# An antibody Fv against a Hymenobacter STAS/SEC14 domain-containing protein

Our target is a STAS/SEC14 domain-containing protein from Hymenobacter: MRHRLRYMQPTATPKLYFENSVGRLLEHPEGFVIFQYRPGKRQLSDLQALLTHTRNLLVRNDWHRMLGDQRQMAPFTEEESAWIVDYWLDASRQRPGGLRGAILLADDAFARLSMDQVMHEAKASVLSYRFFDAEDKAVAWLREVA

Our starting binder is an antibody Fv: VH: QVQLQESGPGLVKPSETLSLTCTVSGFSVSGYSWHWVRQAPGKGLEWLGVIYKSGKLTYNTPFTSRLTISVDTSKNQFSLKLSSVTAADTAVYYCAREKKDPLSHWGQGTLVTVSS VL: EIVLTQSPDFQSVTPKEKVTITCRASQSIGGSFHWYQQKPDQSPKLLIKHISILASGIPSRFSGSGSGTDFTLTINSLEAEDAATYYCQQMNPKSLTFGQGTKLEIK

Folding the sequences together gives this model.
């Protein structure tokens, strides 16, 4: 490296890691996961797959931050909510250092309520989240908590 | 500039129907959800109801039998009718705009007095 | 119906002091929780939305926090212009309710 210099790109874009009918997972260059929901009703197994991939990516990279882009998200069903609470947010599955989530508010009022219910039902002693209405403010907050 | 202006009679007799209109300027009424809120003199805020962008209506429970909220897209207005009024309905009435829950834009309010 | 109870009902405060207003919900509520400021003879003004997001143009001395049934509005260094009545507000599928209000006056 010291013998020759390459002009590095000033910023790298988030890298697509996985996607299905429920949404997309991206790796952000600054060390957090982006979870983007697609609109419409979901198959439970596809939501489970997307969230399982999210956990695997966080563990593999030793990352503790994520951006949940819920702007187009449909409300969680009761079945989806129960699974998220019992598996995804299960306290016994949480890592030391916890998880910090920035949430871009869903456009649909009932989607926002369903997310709030899920987060309230979780025993969130190792979870921290904050709501945002602008992506740049959500990312700025994630940088502050890094 | 988005402006909201309430209009209607300032005095209504008991048992009659209170009728108010909110005129919206600067934006289309069909792009947002619209609320009515009132405040009796010296009292706190009381929500009356909403018409969502979708056209769905939700009324606060005490008012479900007396309250009608409607939208007139051709006039860029939305309206309130409250039937069978009593002195307890004397208040300042506000219209307000919502996009994601919060009431971010309010009219200046109009006092309606219910008296014989 | 979810009832919001604010505390205190009234507070006389000295400029530059930290002020804390609480709002307690009768049932657990989510992120559809907001604060409004109303000065005499004026319409209410949105202050904080979704628990902790400052509305456009609101000074950084204001902050909001809380979850579940317990929520707090904080004014970190009170200014004379902050004398007003403050209302918390929640929304659920059946209704939108306000707290009874907290009046702040300058000593």
């Amino acid at each position: 490296m010291r013998h020759r210099l390459r002009y590095m790109q000033p910023t790298a874009t988030p890298k697509l890691y996985f996607e299905n009918s429920v949404g997309r997972l991206l790796e952000h260059p600054e060390g957090f996961v982006i979870f983007q929901y697609r609109p419409g009703k979901r198959q439970l197994s596809d939501l489970q797959a997307l969230l399982t991939h999210t956990r695997n990516l966080l563990v593999r990279n030793d990352w503790h931050r994520m951006l949940g882009d819920q702007r187009q998200m449909a409300p969680f069903t009761e079945e989806e909510s129960a699974w998220i609470v019992d598996y995804w947010l299960d306290a016994s599955r949480q890592r030391p250092g916890g998880l910090r989530g920035a949430i871009l508010l869903a456009d649909d009022a009932f989607a926002r309520l369903s997310m709030d219910q899920v987060m309230h039902e979780a025993k969130a002693s190792v979870l921290s989240y904050r709501f945002f209405d602008a992506e740049d403010k959500a990312v700025a907050w994630l940088r502050e908590v890094a | 500039q988005v402006q909201l202006q309430e209009s209607g009679p300032g005095l209504v007799k008991p048992s009659e129907t209170l009728s108010l209109t909110c005129t919206v300027s600067g934006f289309s009424v069909s792009g947002y959800s619209w609320h009515w809120v009132r405040q009796a003199p010296g009292k706190g805020l009381e929500w009356l109801g909403v018409i969502y962008k979708s056209g769905k209506l939700t009324y606060n429970t005490p008012f479900t039998s007396r309250l009608t909220i409607s939208v007139d897209t051709s006039k860029n207005q939305f309206s309130l009718k409250l039937s069978s009024v009593t002195a307890a309905d004397t208040a300042v009435y506000y219209c307000a705009r919502e996009k994601k829950d919060p009431l971010s834009h309010w009219g200046q309010g109009t006092l309606v007095t219910v008296s014989s | 119906e979810i009832v919001l109870t604010q505390s205190p009902d009234f507070q006389s405060v000295t400029p530059k002091e930290k002020v804390t207003i609480t709002c307690r919900a009768s049932q657990s509520i989510g992120g559809s929780f907001h604060w409004y400021q109303q000065k005499p003879d004026q319409s209410p003004k949105l202050l904080i939305k979704h628990i902790s997001i400052l509305a456009s143009g609101i000074p950084s001395r204001f902050s909001g926090s809380g979850s579940g049934t317990d929520f707090t509005l904080t004014i970190n260094s009170l200014e004379a212009e902050d004398a007003a009545t403050y209302y918390c507000q929640q929304m659920n599928p059946k209704s939108l309710t306000f707290g009874q209000g907290t009046k702040l006056e300058i000593k």

The site combines a target helix, A109 to H120, a strand, Y129 to F132, and the loop residues L105, D107, D108 and D133. Residues called heavy or light belong to the antibody, and the rest to the target. Numbering runs sequentially along each chain.

Nothing here is measured: the structures and their effects on binding are a computer model's presumably sensible guesses. We build each mutant from the current lead, the best design so far, and compare the two.

## The light chain beside the strand

We begin in CDR-L2, with S to F at light position 52. This mutant is expected to be a weaker binder. The serine only grazes target R130, and with phenylalanine the antibody cannot be placed reliably. Perhaps a bulky ring fits poorly at this edge.

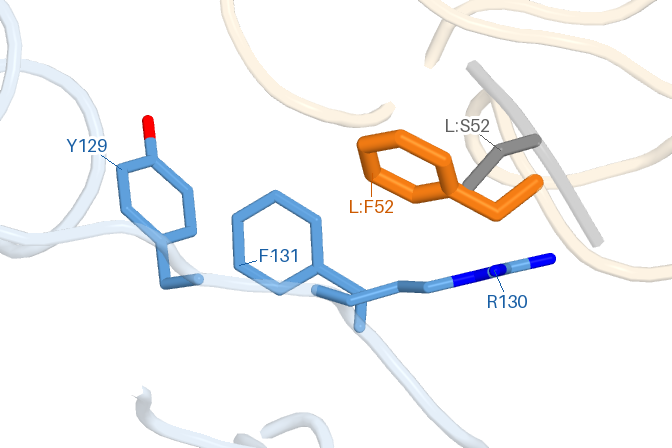
S to F at light position 52, near target Y129, R130 and F131, with the old side chain gray, the new one orange and target residues blue. In every panel, a dashed line is a polar contact in that particular model; the description keeps to bonds found in a majority of the models.

In CDR-L1, G to I at light position 31 also gives a weaker predicted binder. The glycine backbone hydrogen-bonds to target D116, while the mutant has no dependable pose. Isoleucine branches right beside the backbone and might crowd that bond.

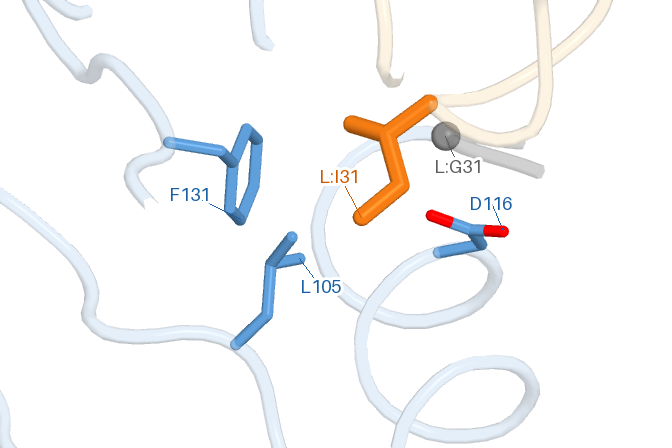
G to I at light position 31, with target L105, D116 and F131.

What about H to Y at light position 50, in CDR-L2? We expect a weaker binder. The histidine rests against target L105, and the tyrosine version finds no convincing fit, possibly because its larger, rigid ring needs more room.

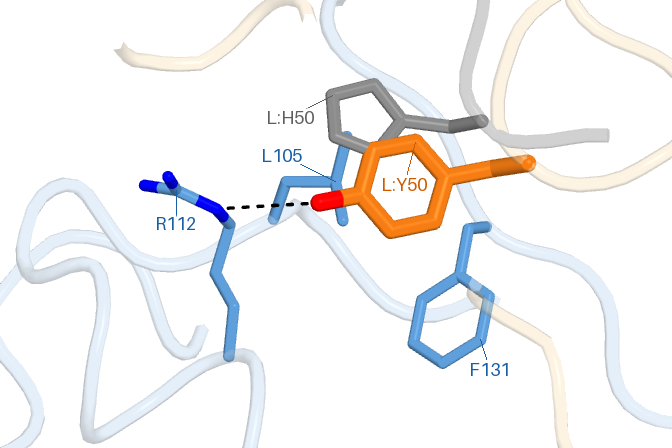
H to Y at light position 50, with target L105, R112 and F131.

Next comes S to D at light position 52, and the prediction is again a weaker binder. An acid near target R130 sounds attractive, but the serine's glancing contact gives way to an uncertain complex. Since both a ring and a charge fare worse, a small neutral residue may suit this spot.

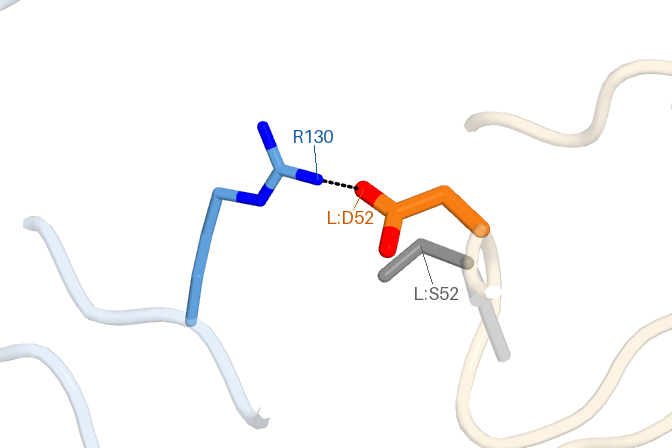
S to D at light position 52, beside target R130.

## CDR-H3 at the start of the helix

With K to Y at heavy position 100, the mutant is expected to be a weaker binder. The lysine lies against target D107 and forms a salt bridge with it. Tyrosine cannot supply that charge, although without a trustworthy pose we cannot say that this is the cause. The starting design is still the current lead.

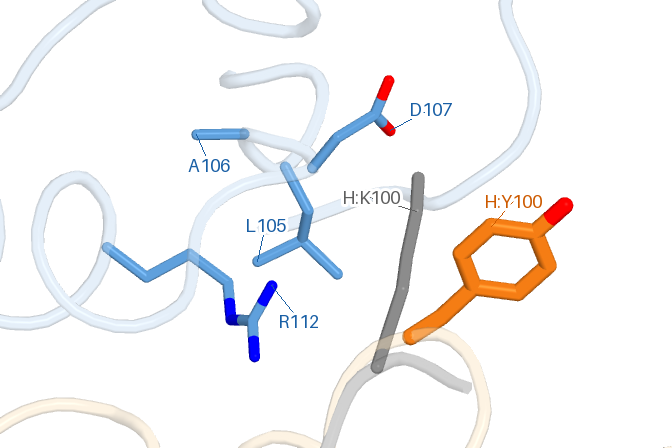
K to Y at heavy position 100, overlaid on the earlier design's pose, with target L105, A106, D107 and R112.

Now take E to D at heavy position 98. This is expected to be a far stronger binder, and it becomes the current lead. Glutamate hardly engages target R112, whereas aspartate forms a salt bridge with it and packs against A109. The charge is the same, so the likely explanation is geometry: a side chain one carbon shorter puts the carboxylate where the arginine can use it.

The surroundings adjust too. Heavy Y52 now meets target A109 and L113, and light K49 settles against its salt-bridge partner, D133. Meanwhile, light I53 leaves F131, and heavy K100 loses its salt bridge to D107, so that bridge appears dispensable.

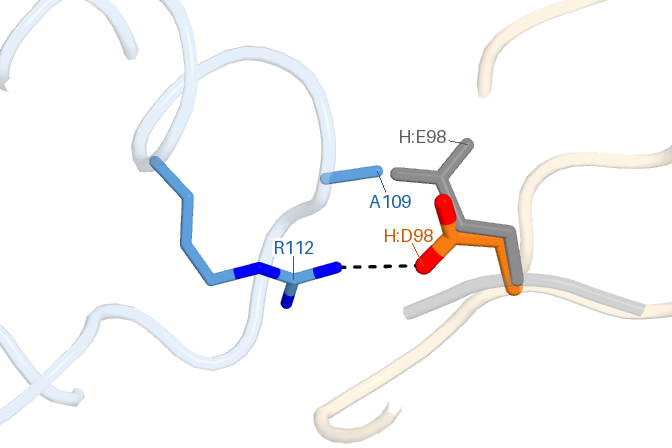
E to D at heavy position 98, with the earlier binder overlaid on the mutant's pose, beside target A109 and R112.

## The loops along the helix and strand

Back in CDR-L1, we try G to Q at light position 31. We expect a stronger binder, and we carry this replacement forward. The backbone hydrogen bond to target D116 survives, and the new side chain lies against Y129 and F131. Unlike isoleucine, glutamine is slender near the backbone, which may let it reach those rings without crowding. Remember, though, that isoleucine is tested in a different background.

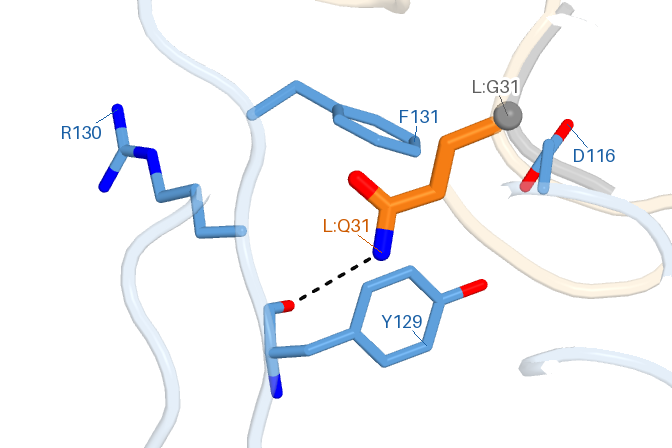
G to Q at light position 31, with target D116, Y129, R130 and F131.

In CDR-H2, Y to W at heavy position 52 leaves predicted binding about the same, so the current lead stays. Either ring covers target A109, F110 and L113, while heavy K56 loses touch with F110 in the mutant. Tyrosine seems to serve this hydrophobic patch adequately.

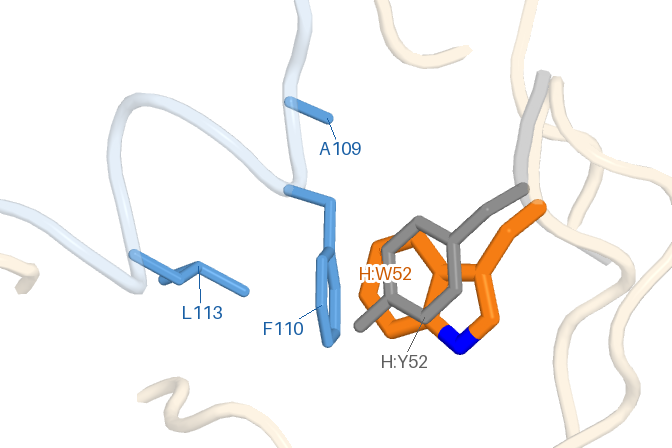
Y to W at heavy position 52, with target A109, F110 and L113.

The mutant with L to Q at light position 54 is expected to bind about as well as the current lead. Neither residue makes a lasting target contact from this part of CDR-L2, which probably explains the indifference. We keep leucine.

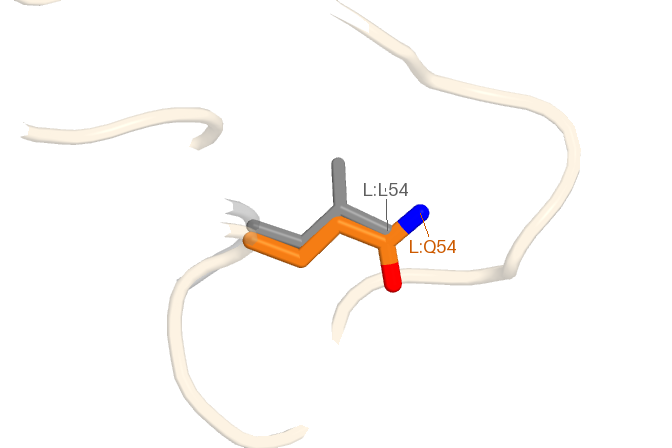
L to Q at light position 54, with no target residue close enough to draw.

Now we combine Y to F at heavy position 52, S to G at light position 28 and P to L at light position 93. Expected binding is essentially unchanged, and none is kept. Heavy F52 covers the same patch without tyrosine's hydroxyl. Light position 28, in CDR-L1, hydrogen-bonds to target H120 through its backbone, which glycine can do too. In CDR-L3, leucine takes over proline's packing against F110, L113 and Q117.

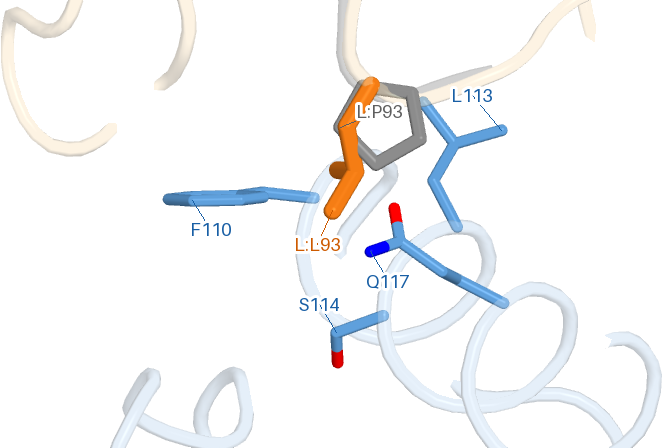
P to L at light position 93, with target F110, L113, S114 and Q117.

For H to Q at light position 50, the prediction is a comparable binder, and histidine stays. Glutamine preserves the contact with target L105 and also reaches F131, to no evident benefit. Set beside the tyrosine result, this suggests a place for a medium-sized polar residue.

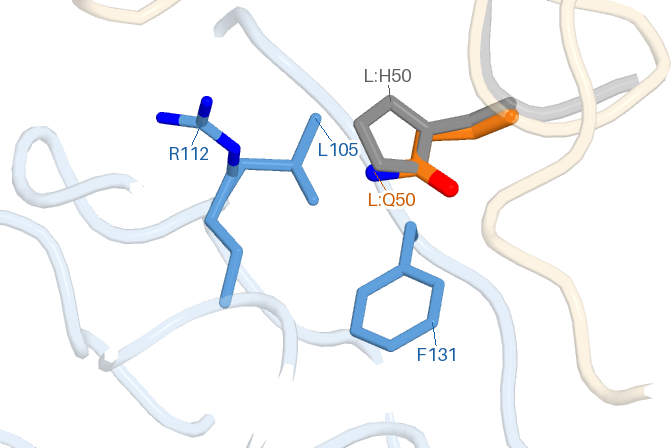
H to Q at light position 50, with target L105, R112 and F131.

## Around target A109 and R112

We return to CDR-H3 with D to M at heavy position 98. This mutant is expected to be a far weaker binder. Aspartate packs against target A109 and pairs with R112; methionine is longer and uncharged, and no reliable complex emerges. Losing the salt bridge is a plausible cause.

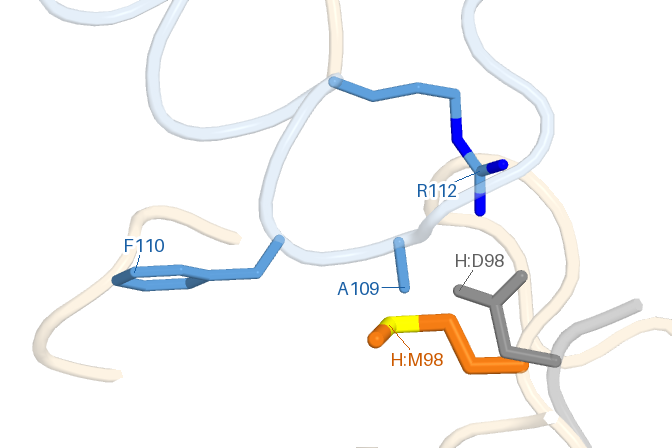
D to M at heavy position 98, overlaid on the earlier design's pose, with target A109, F110 and R112.

Consider S to F at heavy position 33, together with Q to W at light position 31 and P to Y at light position 93. We expect a much weaker binder. In CDR-H1, the serine only brushes target A109, while phenylalanine presses against D108, A109 and F110. Light W31 keeps the backbone bond to D116 and the packing against F131, but gives up Y129. Light Y93 trades packing against F110 for hydrogen bonds to the backbone of F110 and S114, and lies against L113, S114 and Q117.

Notice that heavy Y52 and heavy D98 both lose contact with A109. The added bulk may disturb the existing fit, but we cannot blame any single replacement.

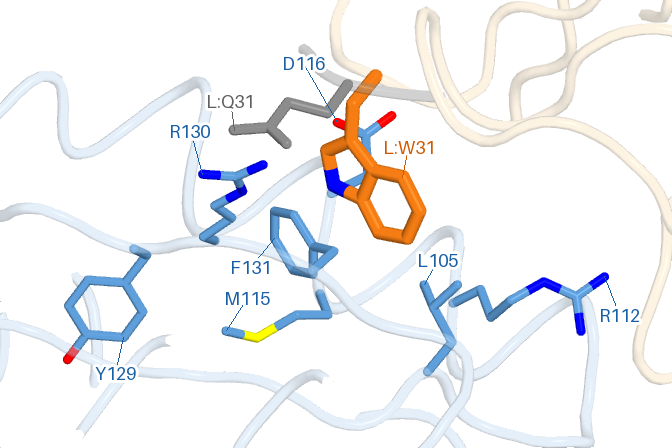
Q to W at light position 31, with target residues including D116, Y129 and F131.

With D to L at heavy position 98, the prediction is a far weaker binder. Leucine branches much as aspartate does, yet cannot form its salt bridge to target R112, and the mutant's placement is uncertain. Taken with glutamate and methionine, this suggests that the position needs both negative charge and short reach.

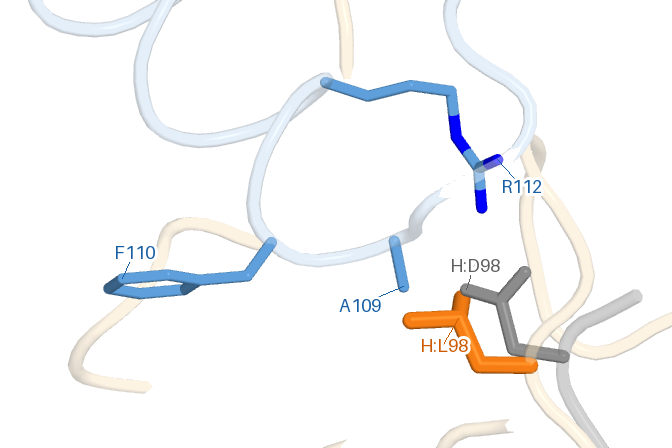
D to L at heavy position 98, overlaid on the earlier design's pose, with target A109, F110 and R112.

Further along CDR-H3, D to I at heavy position 101 is also expected to give a much weaker binder, so the current lead stands. Both residues merely skim target R112, and light H50 gains a contact with F131. These contacts do not explain the drop; the aspartate may help shape the loop.

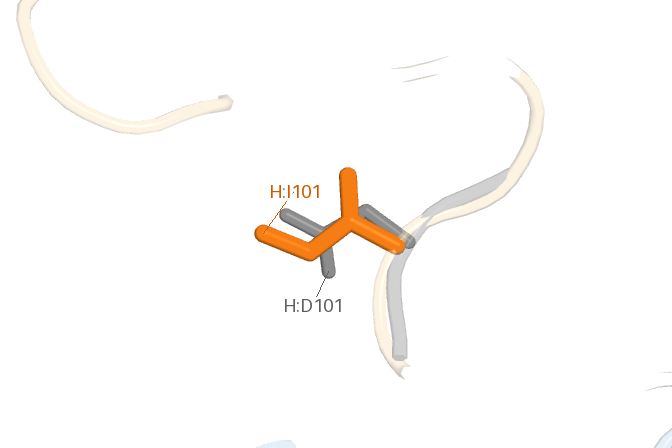
D to I at heavy position 101, with no target residue close enough to draw.

Now we combine Y to A at heavy position 32, Y to W at heavy position 52 and K to A at heavy position 99. The mutant is expected to be a stronger binder and becomes the current lead. Heavy position 32, in CDR-H1, has no persistent target contact before or after. Heavy W52 covers A109, F110 and L113 as tyrosine does, and heavy K56 again lets go of F110. Heavy A99 hydrogen-bonds to R112 through its backbone, where lysine has no stable contact.

Removing a positive charge may help CDR-H3 approach the arginine. Since tryptophan alone makes little difference, one or both alanines probably contribute, but we cannot divide the credit.

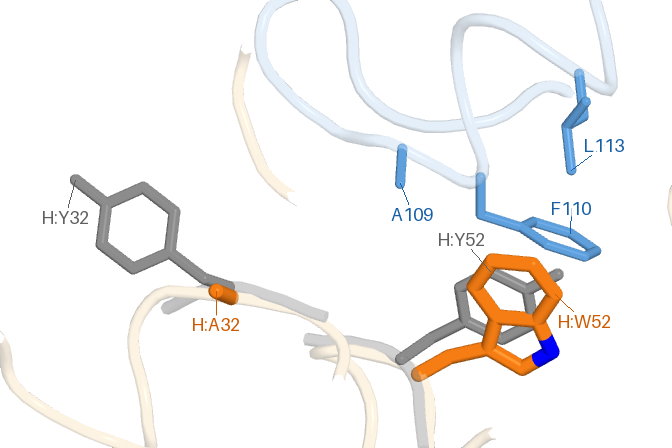
Y to W at heavy position 52 and Y to A at heavy position 32, with target A109, F110 and L113.

## The whole interface

That mutant is our best design overall: VH: QVQLQESGPGLVKPSETLSLTCTVSGFSVSGASWHWVRQAPGKGLEWLGVIWKSGKLTYNTPFTSRLTISVDTSKNQFSLKLSSVTAADTAVYYCARDAKDPLSHWGQGTLVTVSS VL: EIVLTQSPDFQSVTPKEKVTITCRASQSIGQSFHWYQQKPDQSPKLLIKHISILASGIPSRFSGSGSGTDFTLTINSLEAEDAATYYCQQMNPKSLTFGQGTKLEIK

It differs from the start by heavy A32, W52, D98 and A99, and light Q31. It is expected to be a far stronger binder than the starting antibody, and its interface is modelled with confidence.

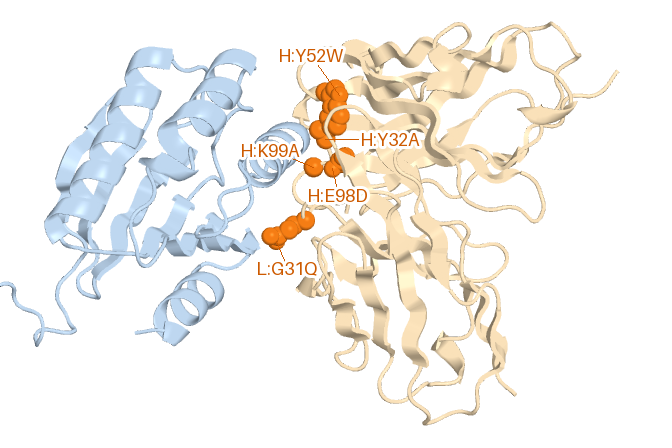
The whole final complex, with the target pale blue, the binder pale orange and side chains that differ from the start as orange spheres.

So what does this target want? Above all, the predictions favor a short acid at heavy position 98, paired with target R112 and tucked against A109. Backbone hydrogen bonds from heavy A99 and K100 hold the same arginine. They also favor keeping an aromatic residue at heavy position 52 over A109, F110 and L113, with little preference among the rings tried, while light M91 and P93 add nonpolar packing along the helix.

Toward the strand, they favor a slender glutamine at light position 31 against Y129 and F131, with its backbone and light S32 bonding to D116. A medium-sized polar residue at light position 50 covers L105, light I53 meets F132, and positively charged light K49 pairs with D133.

The predictions argue against hydrophobic replacements for heavy D98 or D101, tyrosine at heavy position 100 or light position 50, isoleucine at light position 31, and phenylalanine or aspartate at light position 52. They also discourage adding large rings together at heavy position 33 and light positions 31 and 93, even though new contacts appear.